# Designing a minibinder against a DUF982 domain protein

The chemical problem at this site was to satisfy an exposed strand edge, a cluster of acidic side chains and a few hydrophobic groups with one small binder. The target was a DUF982 domain-containing protein from the Rhizobium/Agrobacterium group.

Target sequence: MTVNLIINGLFDEPIYAGSGRYLVEEIGSVDEALGYMETRAFDENDLIANVTCKALSKCLEGQLPVSAARETFYRMLKKKGLLVEPRTALNDGEFSERDVA

Starting binder: SEERLARLVVERILEEQGERLKKRPGTRRLLAYARDSSGRELVFRLQFDNVEVRDENGRPEIPATVTAELVAVRQ

The two are predicted to dock like this:
Amino acid sequence: MTVNLIINGLFDEPIYAGSGRYLVEEIGSVDEALGYMETRAFDENDLIANVTCKALSKCLEGQLPVSAARETFYRMLKKKGLLVEPRTALNDGEFSERDVA
Amino acid sequence: SEERLARLVVERILEEQGERLKKRPGTRRLLAYARDSSGRELVFRLQFDNVEVRDENGRPEIPATVTAELVAVRQ
């Protein structure tokens, strides 16, 4: 197994996506986008998520341009309300030390 | 202290999402937004380095190294 040499569809700019109430994931490549999809565990019948995973996979197989895979992923995040703009401050909450009690 | 808060944040993330964050090899980068007890907002950059290895019996494992860096503090 090659440890590090996969240039897996680097994005022109990273995409920031919600990863929980306190978390935003920075996604800079097609491979990282696939990892994000796995973390979110979308419903098996979720058509938009399924189309997105397929586009990302096709990109890794060389069957789709990176820009097209990125656009598909971006649109999915926006439609699902998971897209976080880089200039947007903390809108959805934060981890609070007081909550750990 | 900021180090203690970082540990609490990482522990919560591993508790809530640890199986999924370690599901595949690779690097994952996250921003975690936290507020300490004094009311300061802190932003930690977390990096998961998940490397697939084989144990003594040839079984695959994907251990993770998690590092946290304080990258912003706001009043």
């Amino acid at each position: 197994m090659t440890v590090n040499l996969i240039i897996n569809g680097l994005f022109d700019e990273p995409i920031y996506a919600g990863s929980g109430r306190y978390l935003v994931e920075e996604i800079g490549s097609v491979d990282e986008a696939l990892g994000y999809m796995e973390t979110r565990a979308f419903d098996e019948n979720d058509l938009i998520a399924n189309v997105t995973c397929k586009a990302l996979s096709k990109c890794l197989e060389g069957q789709l341009p990176v820009s097209a895979a990125r656009e598909t992923f971006y649109r999915m995040l926006k439609k699902k309300g998971l897209l976080v703009e880089p200039r947007t401050a903390l809108n959805d909450g934060e981890f609070s030390e007081r909550d750990v009690a | 202290s900021e180090e203690r808060l970082a540990r609490l944040v990482v522990e919560r993330i591993l508790e809530e999402q640890g199986e999924r964050l370690k599901k595949r090899p690779g690097t994952r980068r996250l921003l975690a937004y936290a507020r300490d007890s004094s009311g300061r907002e802190l932003v930690f950059r977390l990096q998961f380095d998940n490397v697939e290895v084989r144990d003594e019996n040839g079984r695959p494992e994907i251990p993770a190294t998690v590092t946290a860096e304080l990258v912003a503090v706001r009043q």

All structures and binding outcomes here came from computer prediction, with nothing measured. The binder's first strand paired with the target around Tyr22 to Glu26, while its first helix lay against target Leu23, Thr39 and Phe95. Each step was compared with the parent sequence, meaning the best design up to then.

## The first strand

Changing arginine 28 to histidine gave a far poorer predicted binder. The arginine had formed a salt bridge with target Glu25 and a hydrogen bond to Thr39, and the variant could not be placed reliably. Histidine, shorter and mostly neutral, probably could not do both jobs.

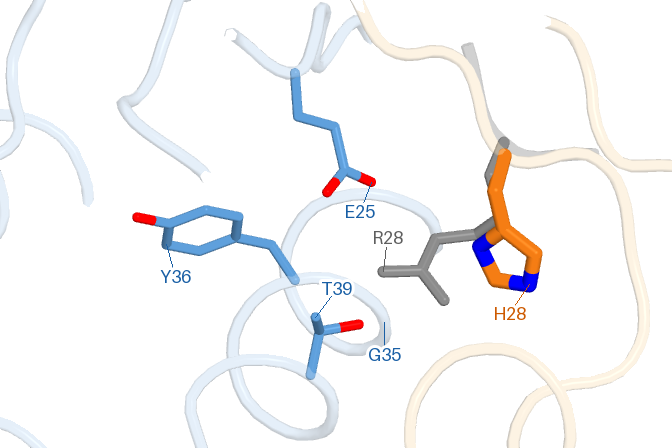
Arginine 28 to histidine near target Glu25 and Thr39, with the old side chain gray, the new one orange and target residues blue. The close-ups each come from a single predicted structure, whose polar contacts are dashed; the description keeps to bonds found in a majority of the models.

The next step, arginine 29 to glutamine with arginine 74 to asparagine, was predicted to bind far worse. No convincing complex emerged. Arg29 had formed salt bridges with target Glu26 and Glu32, whereas Arg74 only grazed target Leu90, so the lost charge at 29 was the likelier cause.

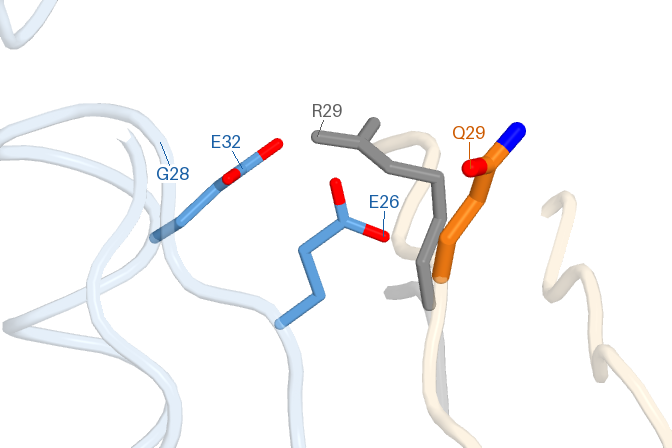
Arginine 29 to glutamine near target Glu26, Gly28 and Glu32.

Tyrosine 33 to arginine plus arginine 35 to threonine was predicted to be severely damaging. Tyr33 had packed against target Val24 and Leu90, and Arg35 had paired with target Glu94. Both also made backbone hydrogen bonds to the target. The binding mode became uncertain, and either change could have been responsible.

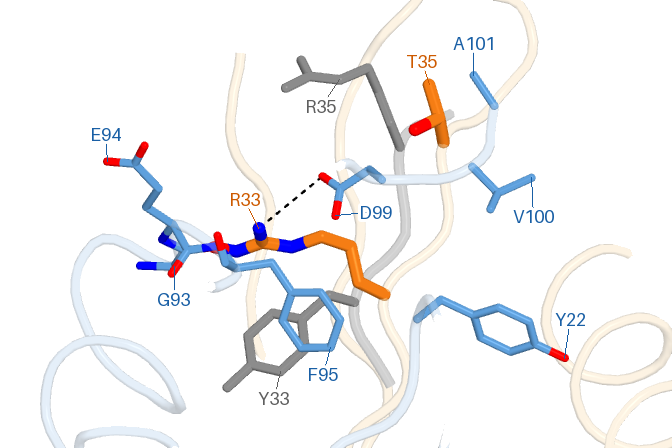
Tyrosine 33 to arginine and arginine 35 to threonine near target Tyr22, Glu94 and Phe95.

Alanine 34 to phenylalanine produced a better predicted binder, which became the parent sequence. The alanine had touched target Phe95, while the new ring met target Tyr22, plausibly burying more hydrophobic surface. The binder also shifted: its Glu16 gained a hydrogen bond to Tyr22, and its Leu5 and Leu8 left Phe95.

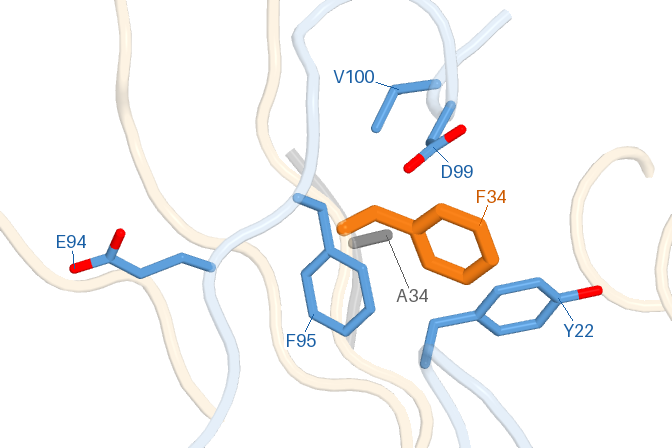
Alanine 34 to phenylalanine near target Tyr22, Phe95 and Val100.

With arginine 28 to glutamate and arginine 29 to lysine, the design was predicted to bind much worse. The model found no dependable arrangement. Lysine kept the charge that had faced target Glu26 and Glu32, but glutamate put an acid where Arg28 had paired with target Glu25, making repulsion a reasonable suspect.

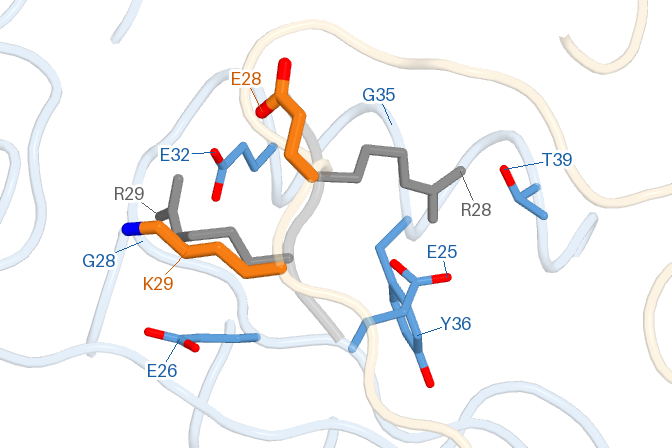
Arginine 28 to glutamate and arginine 29 to lysine near target Glu25, Glu26 and Glu32.

## The helix face

Leucine 5 to alanine was predicted to be tolerated, ranking about level with the parent sequence, and was not kept. Leu5 had only brushed target Val100, and the alanine touched Phe95. Although the binder's strand lost contacts with target Ala89 and Leu90, a large side chain seemed unnecessary here.

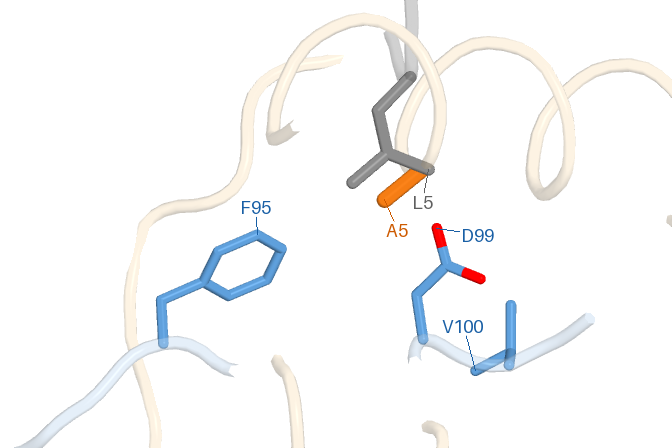
Leucine 5 to alanine near target Phe95, Asp99 and Val100.

Together, leucine 21 to phenylalanine and glutamate 69 to arginine were predicted to be advantageous, and both were carried forward. Neither old residue had held a steady contact. Phe21 now rested on target Thr39, and in the shifted complex binder Arg28 gained a hydrogen bond to the backbone of target Gly35. Arg69 stayed clear of the target. The ring offered the more direct explanation, though added positive charge might also have suited this acidic site.

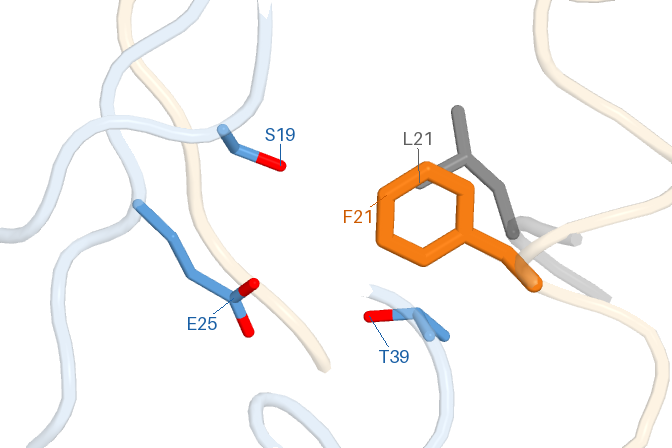
Leucine 21 to phenylalanine near target Ser19, Glu25 and Thr39.

The design combining glutamate 11 to arginine with arginine 20 to lysine was predicted to bind better and became the new parent sequence. Position 20 traded a hydrogen bond to target Ser19 for packing against Thr39, while position 11 made no lasting contact in either form. The binder moved, bringing its Phe21 onto target Leu23 and its Phe34 off target Tyr22. Fit or overall charge could have explained the gain.

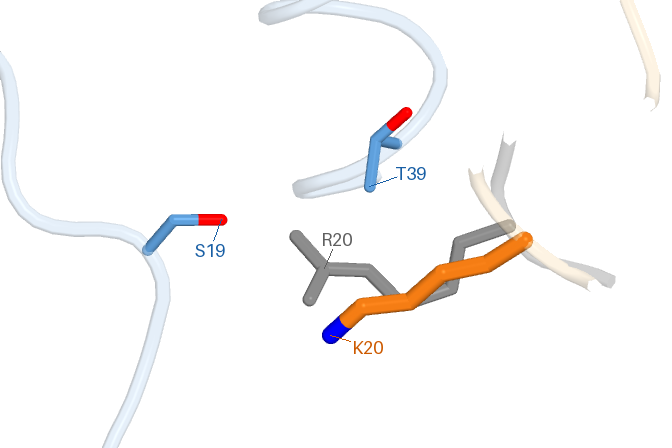
Arginine 20 to lysine near target Ser19 and Thr39.

Valine 9 to alanine made a poorer predicted binder. Val9 had packed against target Phe95, which alanine no longer reached, and binder Ile13 and Glu16 lost their hold on target Tyr22. That small hydrophobic contact apparently helped seat the helix.

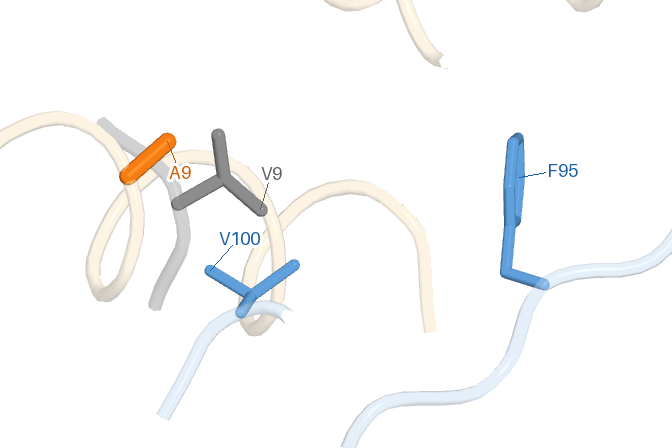
Valine 9 to alanine near target Phe95 and Val100.

## The strand and its neighbors

Leucine 30 to threonine was predicted to be highly damaging. The leucine had lain against target Glu25, between binder residues that made backbone hydrogen bonds across the interface, and the variant had no well-defined position. Threonine generally suits strands, so lost hydrophobic bulk seemed the likelier reason.

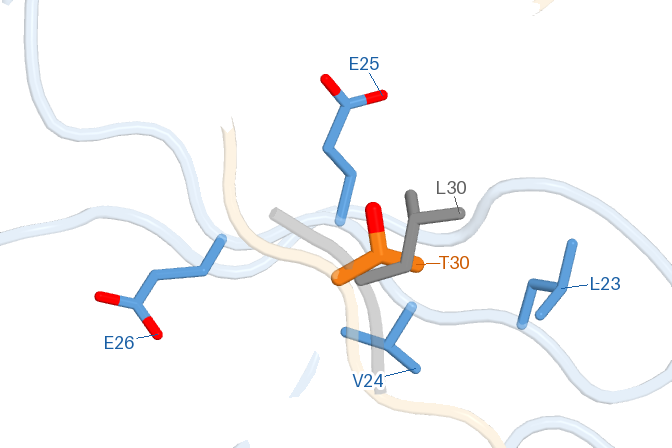
Leucine 30 to threonine beside target Leu23, Val24, Glu25 and Glu26.

A far poorer predicted binder came from arginine 28 to isoleucine with tyrosine 33 to arginine. Ile28 still touched target Glu25 but lost the salt bridge and the hydrogen bonds to Gly35 and Thr39. Arg33 kept the backbone pairing with target Tyr22, but exchanged Val24 and Pro86 for Ala89 and Leu90. Binder Arg24 also lost its salt bridge to target Asp31. The new contacts evidently did not compensate.

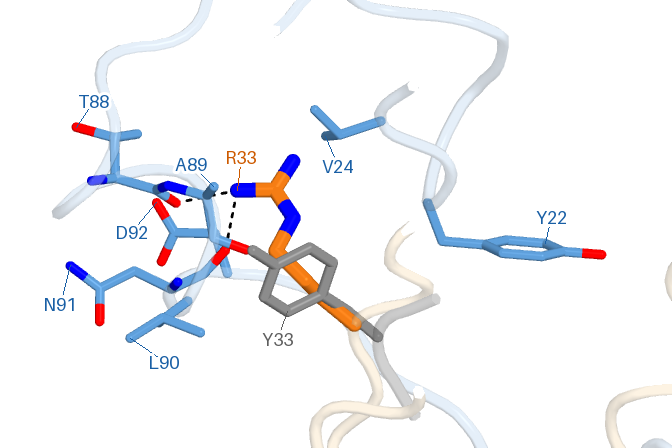
Tyrosine 33 to arginine near target Tyr22, Val24, Ala89 and Leu90.

Arginine 12 to leucine, paired with arginine 28 to glutamate, was predicted to bind far worse. Arg12 had packed against target Phe95 and Val100 and hydrogen-bonded to the backbone of Asp99, a bond that a leucine side chain cannot make. Position 28 again brought an acid toward target Glu25. With no trustworthy complex, the two effects could not be separated.

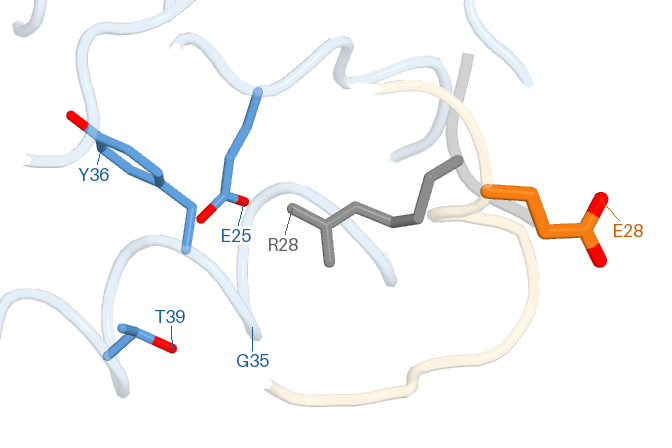
Arginine 28 to glutamate near target Glu25, Gly35 and Thr39.

The combination of arginine 28 to threonine and phenylalanine 34 to valine was predicted to be very damaging. Thr28 scarcely reached target Glu25. Phe34 had by now settled against target Phe95, Ser96, Glu97 and Val100, and valine kept none of these contacts. Binder Arg24 moved over to target Glu25 and Thr39, the former partners of Arg28, but gave up Asp31.

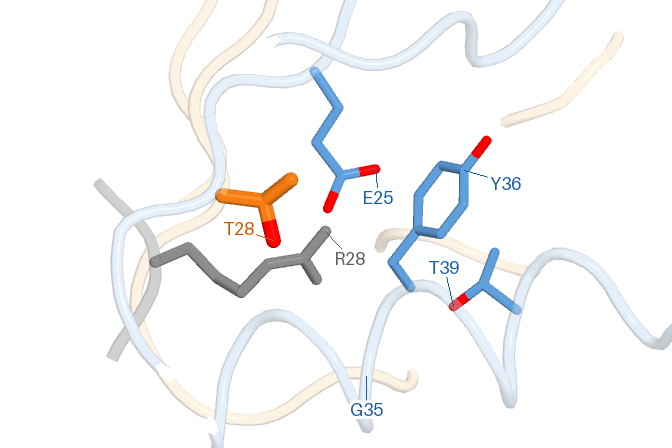
Arginine 28 to threonine near target Glu25, Gly35 and Thr39.

## Around target Phe95 and Tyr22

Leucine 5 to glutamine with leucine 8 to phenylalanine was predicted to bind worse. The leucines had touched target Glu97 and, faintly, Val100, and neither replacement made a steady contact. Since alanine had earlier been tolerated at 5, the cause may have been the accompanying shift, which took binder Ile13 and Glu16 off target Tyr22.

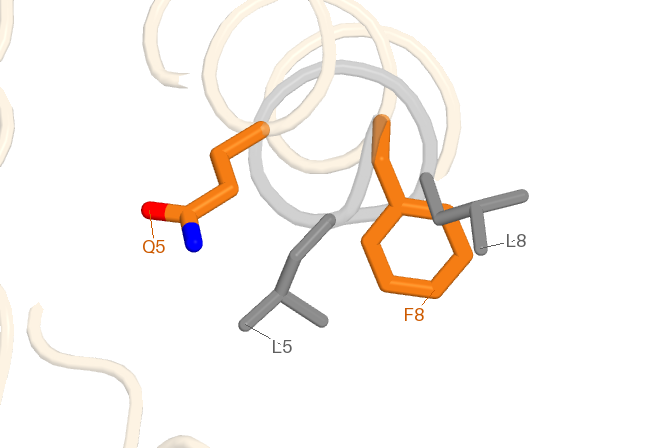
Leucine 5 to glutamine and leucine 8 to phenylalanine, with no target residue close enough to draw.

Changing arginine 35 to histidine and arginine 74 to lysine yielded a poorer predicted binder. His35 lost the salt bridge to target Glu94 and the backbone pairing with Phe95. Lys74 left the like-charged target Arg87 and hydrogen-bonded to the backbone of Asn91. That exchange looked benign, pointing tentatively to position 35.

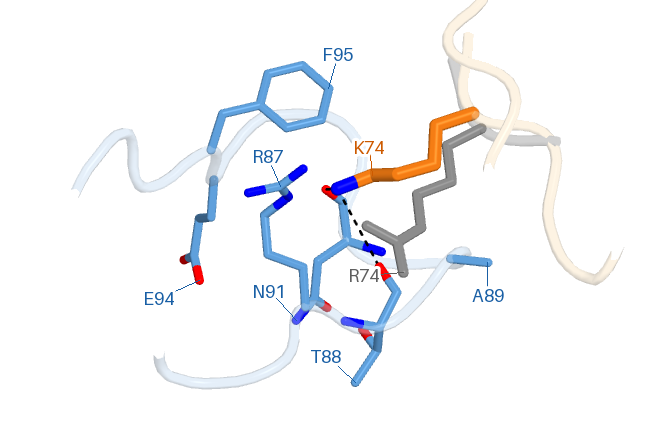
Arginine 74 to lysine near target Arg87 and Asn91.

On its own, phenylalanine 34 to valine was predicted to be damaging. The ring's contacts with target Phe95, Ser96, Glu97 and Val100 disappeared, suggesting that valine was too small. The drop was milder than when threonine 28 accompanied it, so losing Arg28 had probably added to that earlier penalty.

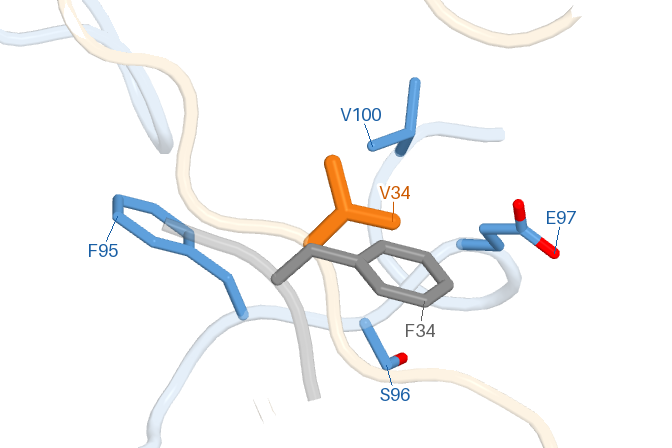
Phenylalanine 34 to valine near target Phe95, Ser96, Glu97 and Val100.

Isoleucine 13 to tyrosine with threonine 27 to histidine was predicted to bind much worse. Ile13 had packed against both target Tyr22 and Phe95, while Thr27 had hardly touched target Glu32. The variant could not be positioned with confidence, perhaps because tyrosine crowded the two target rings.

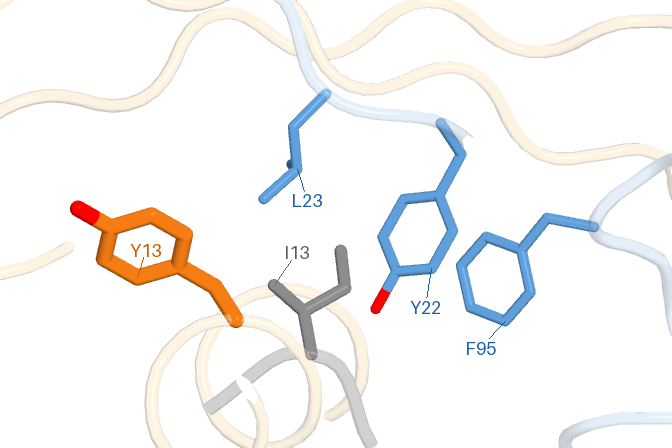
Isoleucine 13 to tyrosine near target Tyr22, Leu23 and Phe95.

Leucine 5 to phenylalanine plus glutamate 16 to isoleucine gave a much poorer predicted binder. Phe5 lost the contact with target Glu97, and Ile16 could not replace the hydrogen bond to target Tyr22. Binder Ile13 also left that ring, so a loosened hold on Tyr22 was a plausible, though unproven, cause.

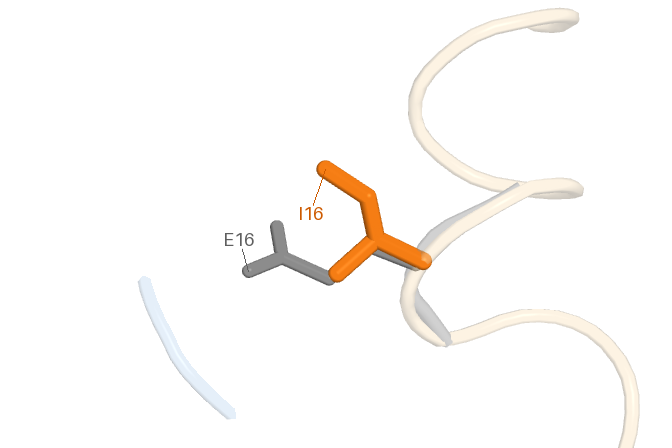
Glutamate 16 to isoleucine, with no target residue close enough to draw.

## The whole interface

The best design carried five changes: Arg11, Lys20, Phe21, Phe34 and Arg69. It was predicted to bind far better than the starting binder, with a confidently modelled interface.

Best design: SEERLARLVVRRILEEQGEKFKKRPGTRRLLAYFRDSSGRELVFRLQFDNVEVRDENGRPEIPATVTARLVAVRQ

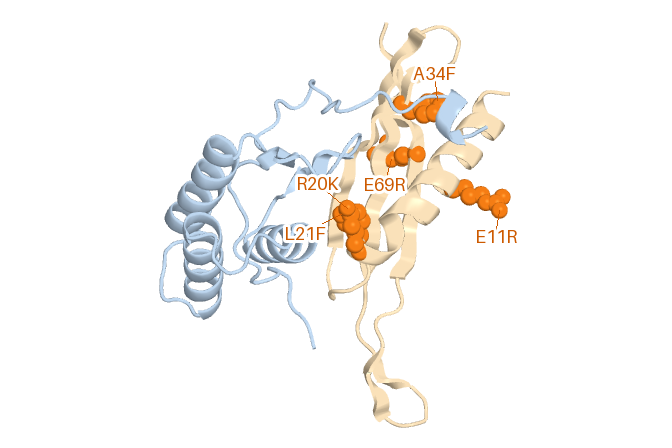
The final complex, with the target pale blue, the binder pale orange and the changed side chains as orange spheres.

The predictions favored a binder strand paired with the target's edge, with long basic side chains facing its acids. Binder Arg28, against target Glu25, Gly35 and Thr39, had the strongest support. Arg29 toward target Glu32 and Arg35 toward Glu94 also seemed useful, though they were only changed in pairs, and Arg24 toward Asp31 and Glu38 was never varied.

They also favored hydrophobic bulk at binder Val9, Leu30 and Phe34, each supported by a single change. With less certainty, they favored aromatic rings at 21 and 33, a compact hydrophobe at 13, arginine at 12 and a hydrogen-bonding residue at 16 for target Tyr22. The things to avoid, by these predictions, were short, neutral or acidic side chains at 28, smaller ones at 9, 30 or 34, and changes that pulled the helix away from target Tyr22 and Phe95.